# Editing a minibinder against an Hsp90 activator homolog

Target, Activator of Hsp90 ATPase homolog 1-like protein from Streptosporangiaceae: MIGVSDCLSPHVAMPQRDHMRLVWREPYQGVTRLRVITWTCRCRATLYELCQTGGQAFIRRTLQLDGDRQVHETYRWPIQEAGDVWRALLSGEAR

Starting binder, 90 residues: SNEELYKQFLKLFKRIKKEGKEKDFLKFLRKELEEKYGDDPKLIKKYIKAAKKALKIVNNDKKAIKKLKKEDYEIFMEYVPDFVLKLRSQ

This is the structural model for those sequences.
């Protein structure tokens, strides 16, 4: 049931009218060691993950429907700035 | 890119049309928009009208899709994938 809030992970809110637009790019393939810090609920078609590699972090976006999987990443920021972006993503202030 | 958005948009709306679920999608979309924009019924009507236009023109898609605003594509890409997922769970 879409929109039910008894999920254990957060849902992203609808983008606010004048939200900041993030840049979504193809995943970088040169790094294999990353840690997923937190993630949005799997009850939605699009999964967002806050990922850390070294002293930087980024957001990974995965959409999987009908056997198709589309993965995109943001640019990397220092960890604290990435956390601010994560909170903005969840609130709909950024998407 | 805009071209990637158009391709995703076409694929998902074509799925809704193939399943005959246009009215169900519009009802779903209105409910979701009312939860967020319930204080702005003109905006809700604008997006519903844009979604109806998109569903009508999906089969003649090259030029007509370019007439939809980027904001409309972005809103639809927030909800269309979840609706398509719901079709699978039924």
């Amino acid at each position: 049931m879409i929109g039910v809030s008894d999920c254990l992970s957060p849902h992203v809110a609808m983008p606010q009218r004048d939200h900041m637009r993030l840049v979504w790019r193809e995943p970088y393939q040169g790094v294999t060691r990353l840690r997923v810090i937190t993630w949005t609920c799997r009850c939605r078609a699009t999964l967002y993950e806050l990922c850390q590699t070294g002293g930087q972090a980024f957001i990974r976006r995965t959409l999987q429907l009908d056997g198709d999987r589309q993965v995109h990443e943001t640019y990397r920021w220092p960890i604290q700035e990435a956390g601010d972006v994560w909170r903005a993503l969840l609130s709909g202030e950024a998407r | 890119s805009n071209e990637e958005l158009y391709k995703q948009f076409l694929k998902l709306f074509k799925r809704i049309k193939k399943e005959g679920k246009e009215k169900d999608f519009l009802k779903f979309l209105r409910k979701e928009l009312e939860e967020k924009y319930g204080d702005d019924p003109k905006l809700i009507k604008k997006y519903i009208k844009a979604a109806k236009k998109a569903l009508k023109i999906v089969n003649n898609d090259k030029k007509a899709i370019k007439k939809l605003k980027k904001e409309d594509y972005e809103i639809f890409m927030e909800y269309v994938p979840d609706f398509v997922l719901k079709l699978r769970s039924q």

The site spanned strands and loops. Binder helix 1 lay along target Leu65, Asp66, Asp68, Gln70 and His72, helix 2 met target Met14, and helix 5 reached target Arg21, Arg44, Ala45, Leu63 and Arg95. All structures and binding effects here were computed, not measured.

## Round 1: Glu4→Arg and Gln8→Lys

In helix 1, Glu4 hydrogen-bonded to target His72 near Glu26, and Gln8 touched target Gln70. The variant showed poorer predicted binding. It could not be placed reliably, leaving the cause unclear.

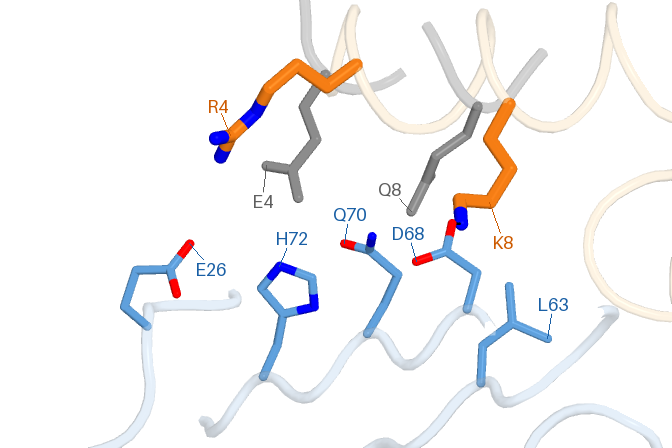
Glu4→Arg and Gln8→Lys, with old side chains gray, new ones orange, and target residues including Glu26, Gln70 and His72 blue. Here and below, any dashes link polar atoms that lie close in one sampled model; some don't hold up in repeat predictions, and the text doesn't count them.

## Round 2: Leu33→Val and Lys86→Asp

Leu33 in helix 2 grazed target Met14; Lys86 in helix 5 had no regular partner. In a word, the prediction was worse. No trustworthy arrangement emerged to explain it.

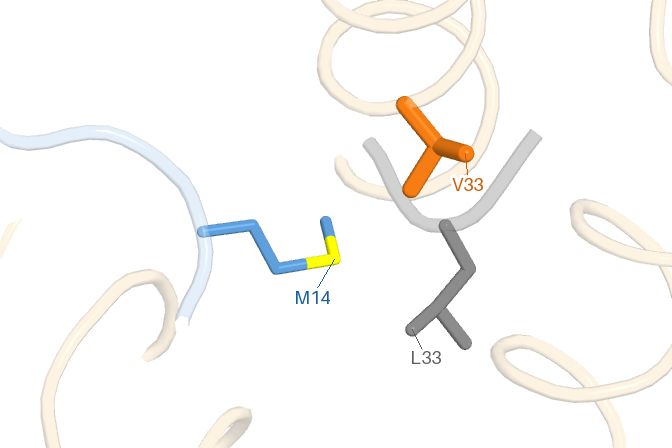
Leu33→Val beside target Met14.

## Round 3: Leu85→Phe

Leu85 in helix 5 rested against target Arg44, Ala45 and Leu65. The computed binding call was essentially no change, so the starting design stayed. The ring kept the first two partners and exchanged target Leu65 for Cys43 and Gln64, apparently an even trade.

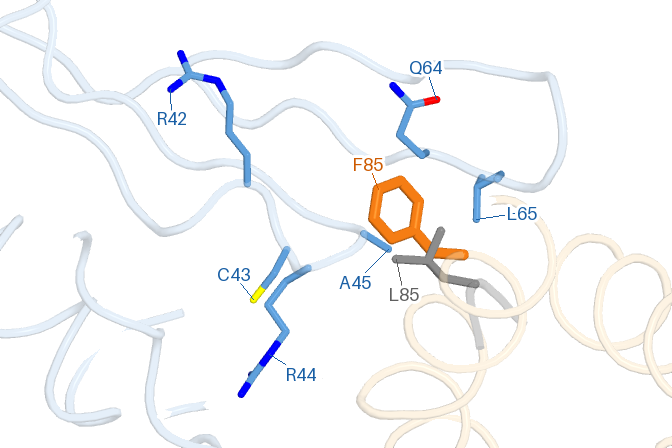
Leu85→Phe among target Cys43, Arg44, Ala45, Gln64 and Leu65.

## Round 4: Lys36→Tyr and Asn59→Asp

Lys36 in helix 2 touched target Met14; binder loop residue Asn59 had no lasting contact. Predicted affinity improved greatly, and both edits entered the best design so far.

Tyr36 covered target Ala13 and Met14, plausibly suiting this nonpolar patch better than lysine, while Asp59 stayed unengaged. Binder Ser1, Asn2 and Leu5 gained contacts with target His72, Arg61 and Leu63, respectively. This round alone could not apportion credit.

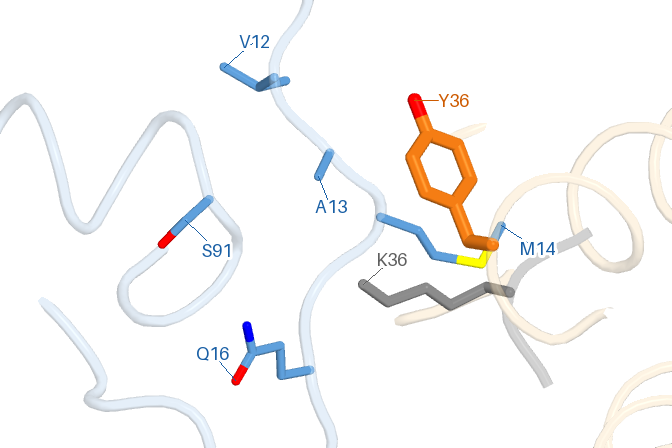
Lys36→Tyr beside target Ala13 and Met14.

## Round 5: Glu4→His and Arg15→Tyr

Glu4 now made a backbone hydrogen bond to target Gln70, and Arg15 in helix 1 paired with target Asp66. The variant showed roughly unchanged predicted binding and was not kept. His4 hydrogen-bonded to target Arg61 and His72, perhaps offsetting the lost salt bridge.

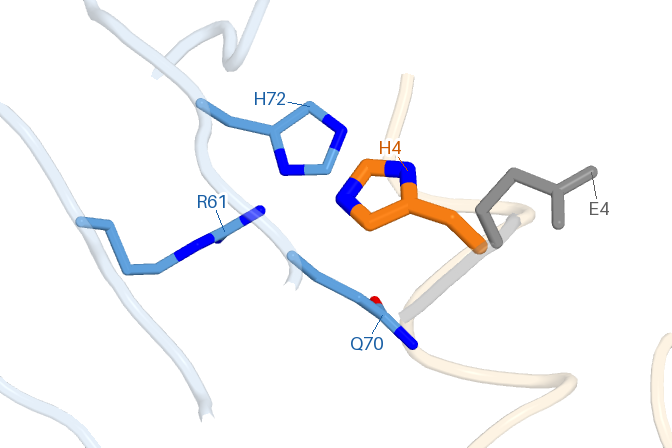
Glu4→His near target Arg61, Gln70 and His72.

## Round 6: Glu4→Lys

This edit reversed the charge of Glu4, whose backbone bonded to target Gln70. Summed up briefly, the prediction was far worse. Lys4 kept that bond and gained a salt bridge to target Glu26, but binder Ser1 lost target His72. The new pairing may have displaced the binder's N-terminus.

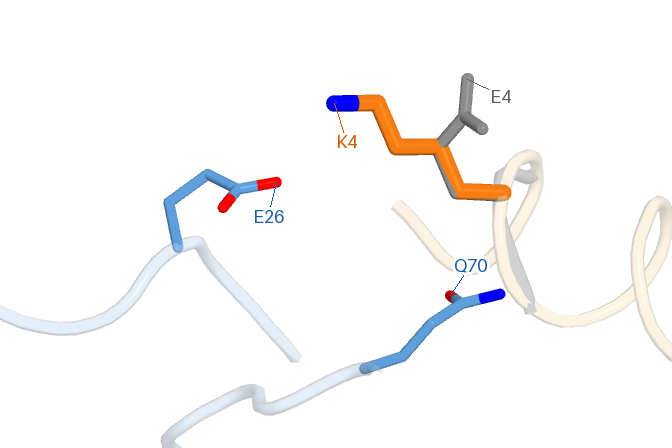
Glu4→Lys with target Glu26 and Gln70.

## Round 7: Asp82→Tyr

Asp82 in helix 5 formed a salt bridge with target Arg44 and hydrogen-bonded to the target's Ala45 backbone. The computed call was a large loss. Tyrosine leaned on Arg44 but made neither polar interaction, suggesting that this loop needed a compact carboxylate.

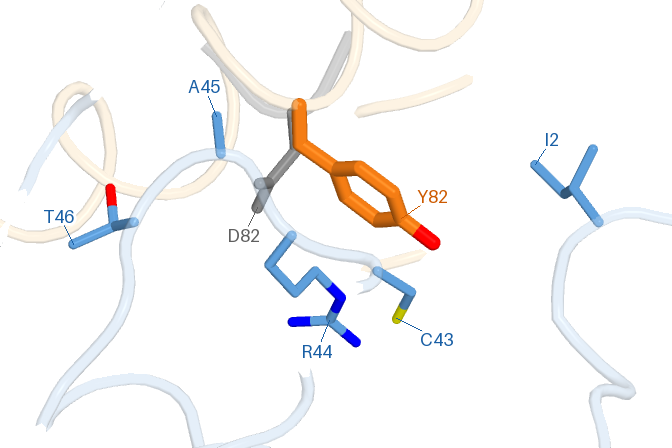
Asp82→Tyr against target Arg44 and Ala45.

## Round 8: Lys86→Arg

In the best design so far, Lys86 touched target Met1. Predicted affinity fell sharply. Arginine found no stable partner, and binder Asn2 and Leu5 lost contacts, so preserving charge was apparently not enough.

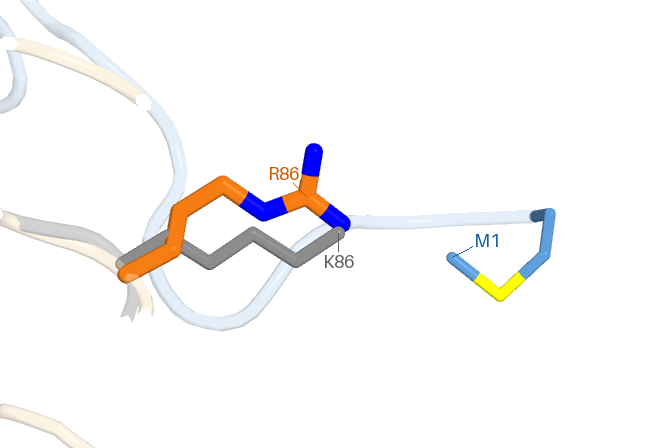
Lys86→Arg near target Met1.

## Round 9: Ser1→Thr and Tyr36→Met

The backbone of N-terminal Ser1 bonded to target Glu26 and His72; Tyr36 covered target Ala13 and Met14. The variant showed much poorer predicted binding. Thr1 kept only target His72, while Met36 touched target Met14 and Gln16 but not Ala13. Either loss could have mattered.

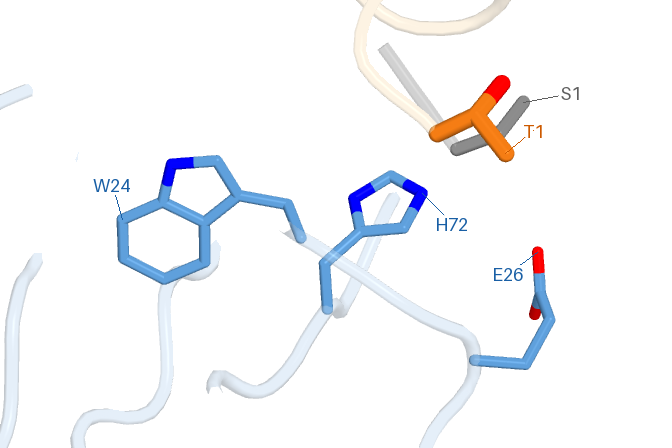
Ser1→Thr near target Trp24, Glu26 and His72.

## Round 10: Glu71→Gln and Ile75→Val

In helix 5, Glu71 touched target Arg17 near Asp18, and Ile75 met target Met14 and Pro15. In a word, the prediction was neutral, and neither edit was kept. Gln71 bonded to the target's Arg17 backbone, while Val75 lost target Pro15. Reduced repulsion may have balanced reduced packing.

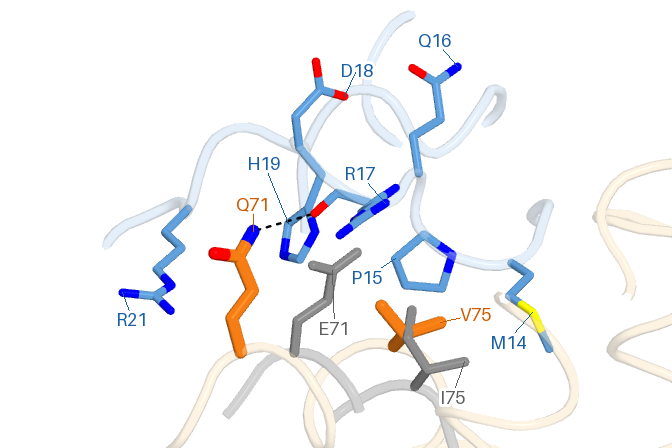
Glu71→Gln and Ile75→Val along target Met14, Pro15, Arg17 and Asp18.

## Round 11: Phe9→Arg and Glu71→Asp

Phe9 in helix 1 lay against target Leu63, and Glu71 against target Arg17. The computed call was a large loss. Neither replacement held a contact. Charge beside a hydrophobic residue was a plausible cause, though the shorter acid could have contributed.

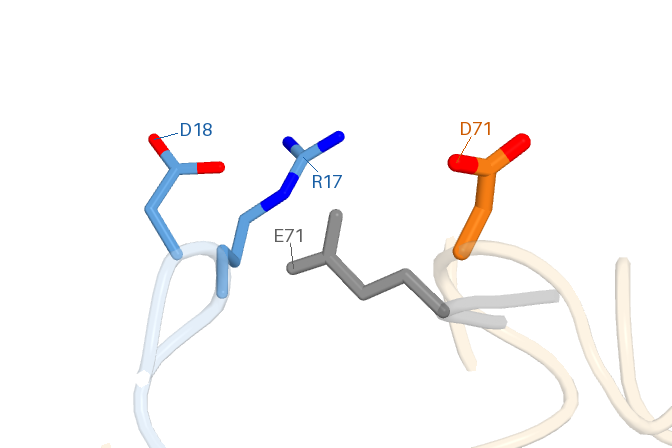
Glu71→Asp near target Arg17 and Asp18.

## Round 12: Tyr36→Arg

Tyr36 spanned target Ala13 and Met14. Modelled affinity dropped far below that of the best design so far. Arginine retained only Met14, suggesting that a flexible, charged chain could not replace the ring's broad face.

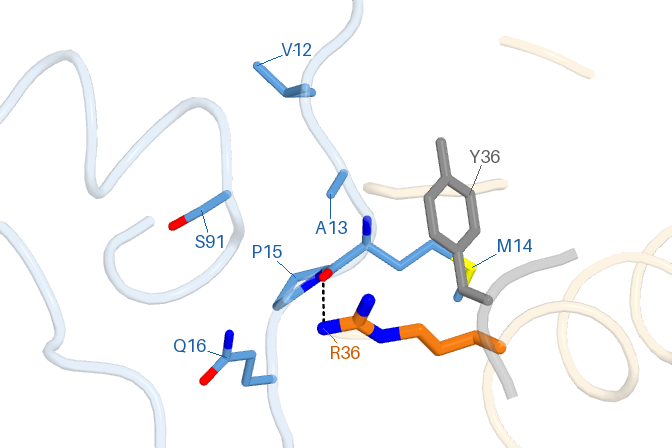
Tyr36→Arg beside target Ala13 and Met14.

## Round 13: Leu5→Arg and Tyr36→Asn

Leu5 in helix 1 touched target Arg61 and Leu63, its backbone bonding to Gln70; Tyr36 covered target Ala13 and Met14. The variant showed much poorer predicted binding. The binder shifted, Arg5 sat near the positive target Arg61, and Asn36 reached only target Met14. Repulsion and lost packing were both plausible causes.

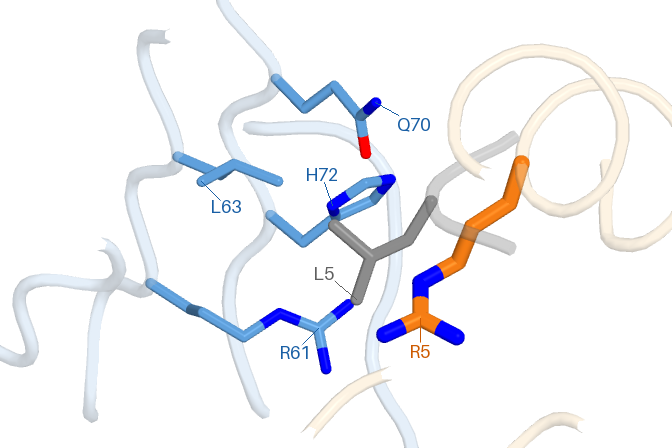
Leu5→Arg near target Arg61, Leu63 and Gln70.

## Round 14: Tyr36→Lys

This edit replaced the ring over target Ala13 and Met14 with the original lysine, retaining binder Asp59. In short, the prediction was far worse. Lys36 touched only target Met14, the binder moved, and hydrogen bonds from its Ser1, Asn2 and Glu4 disappeared. This pointed to Tyr36 as the main source of the round 4 gain.

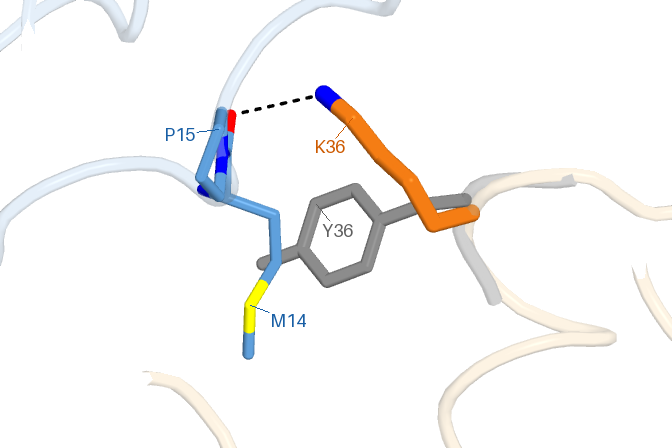
Tyr36→Lys near target Met14 and Pro15, with the old binder overlaid on the new pose.

## Round 15: Leu5→Asp and Ser89→Val

Leu5 rested on target Arg61 and Leu63; Ser89 in helix 5 had no regular partner. The computed call was a large loss. In a shifted pose, Asp5 contacted target Gln70 and His72 but approached the negative Glu26. Val89 stayed unengaged, making position 5 the likelier cause.

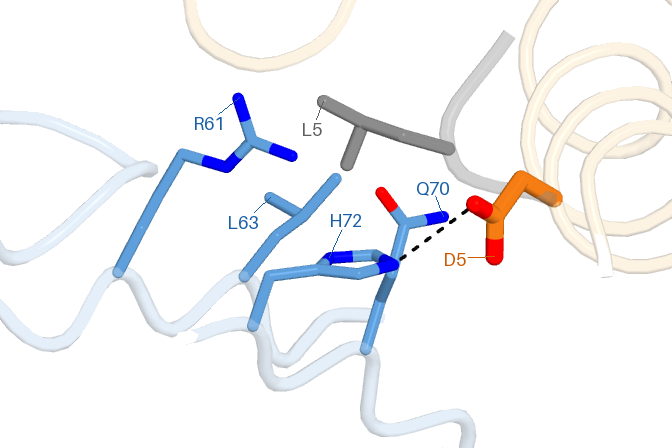
Leu5→Asp among target Arg61, Leu63, Gln70 and His72.

## Round 16: Asn2→Asp and Arg15→Gly

Asn2, in the N-terminal loop, hydrogen-bonded to target Arg61, and Arg15 paired with target Asp66. Predicted affinity diminished greatly. Both interactions vanished, and glycine may also have loosened helix 1; the effects could not be separated.

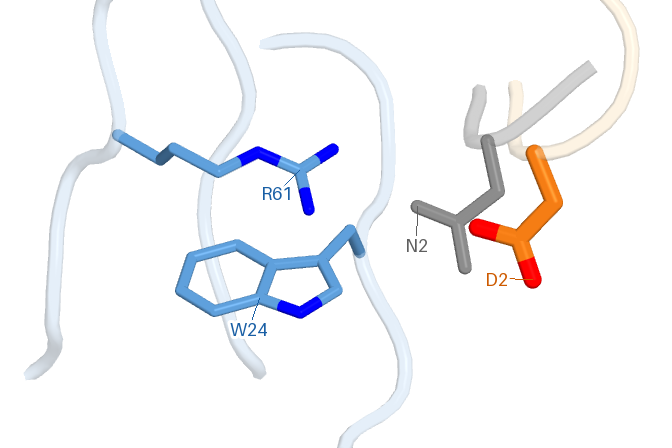
Asn2→Asp near target Trp24 and Arg61.

## Round 17: Lys86→Trp

Lys86 lay against target Met1. The tryptophan variant showed much poorer predicted binding. Its placement was too uncertain for contacts to explain why.

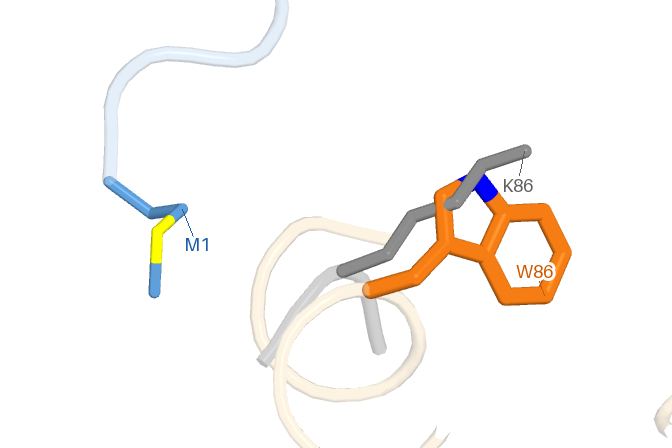
Lys86→Trp near target Met1.

## Round 18: Ser1→Asp

Ser1 bonded through its backbone to target Glu26 and His72. Put briefly, the prediction was far worse. Asp1 only brushed His72, possibly because the target's Glu26 repelled the added carboxylate.

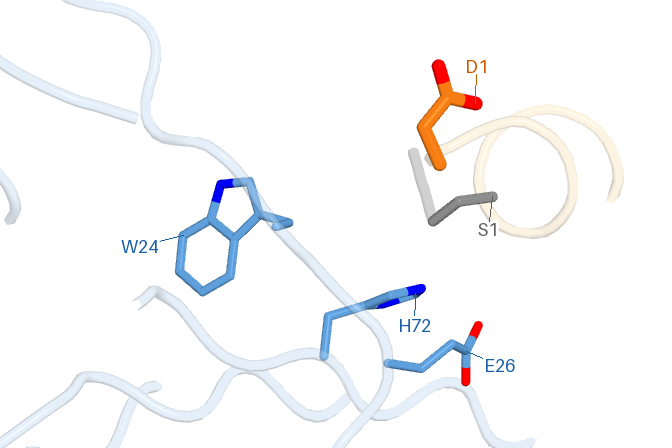
Ser1→Asp near target Trp24, Glu26 and His72.

## Round 19: Phe9→Tyr

Phe9 sat against target Leu63. The computed binding call was a gain, and the edit was kept. Tyr9 only grazed Leu63, while binder Glu78 gained packing with target Thr46 and a hydrogen bond to Tyr48. An adjustment across the interface may have helped; the tyrosine's own contacts did not explain the result.

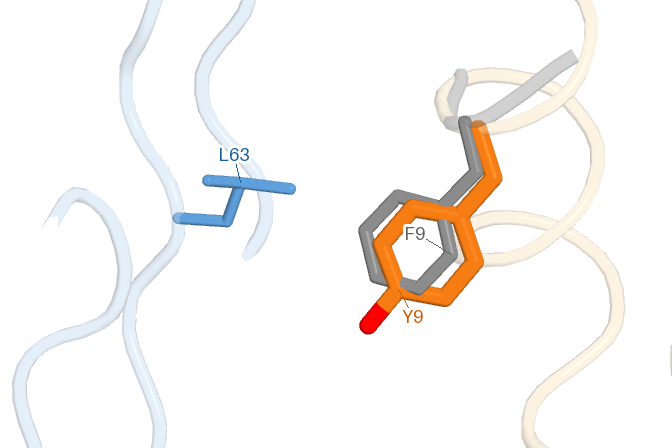
Phe9→Tyr beside target Leu63.

## The resulting design and the target's preferences

The overall best carried Phe9→Tyr, Lys36→Tyr and Asn59→Asp. It was predicted to bind far better than the start, with a confidently modelled interface.

Final sequence: SNEELYKQYLKLFKRIKKEGKEKDFLKFLRKELEEYYGDDPKLIKKYIKAAKKALKIVDNDKKAIKKLKKEDYEIFMEYVPDFVLKLRSQ

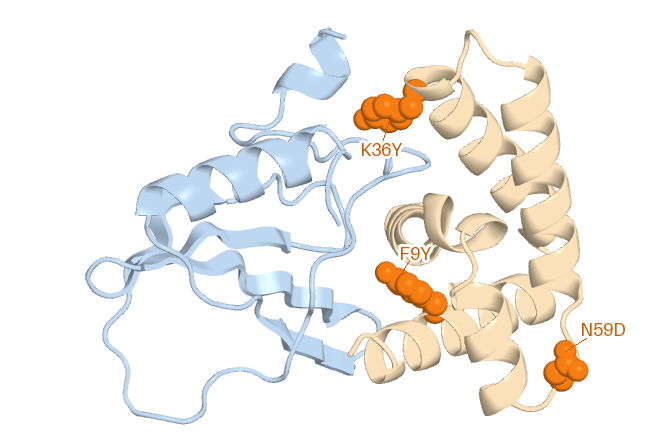
The final complex, with the target pale blue, the binder pale orange and the changed side chains as orange spheres.

The predictions most clearly favored tyrosine at binder position 36, covering target Ala13 and Met14, and aspartate at 82, engaging target Arg44 and the Ala45 backbone. They also preferred tyrosine to phenylalanine at 9, and lysine at 86, for less evident reasons.

The favored interface combined nonpolar patches with complementary charges. Binder Leu33, Tyr37, Ile75 and Tyr79 surrounded target Met14, while binder Leu5, Leu12, Pro81, Val84 and Leu85 covered target Leu63 and Leu65. Binder Glu71, Glu74 and Glu78 paired with target Arg17, Arg21 and Arg95, and binder Lys11 and Arg15 with target Asp68 and Asp66. Hydrogen bonds tied binder Asn2 and the start of helix 1 to target Arg61 and Gln70. Many of these positions were never edited alone.

The predictions disfavored lysine or arginine at binder position 36, tyrosine at 82, arginine or tryptophan at 86, lysine at 4 and aspartate at 1. Charges at 5 and 9 also fared badly, though only in paired edits. Overall, they favored broad nonpolar coverage with the N-terminal hydrogen bonds preserved, and an added salt bridge did not by itself ensure a gain.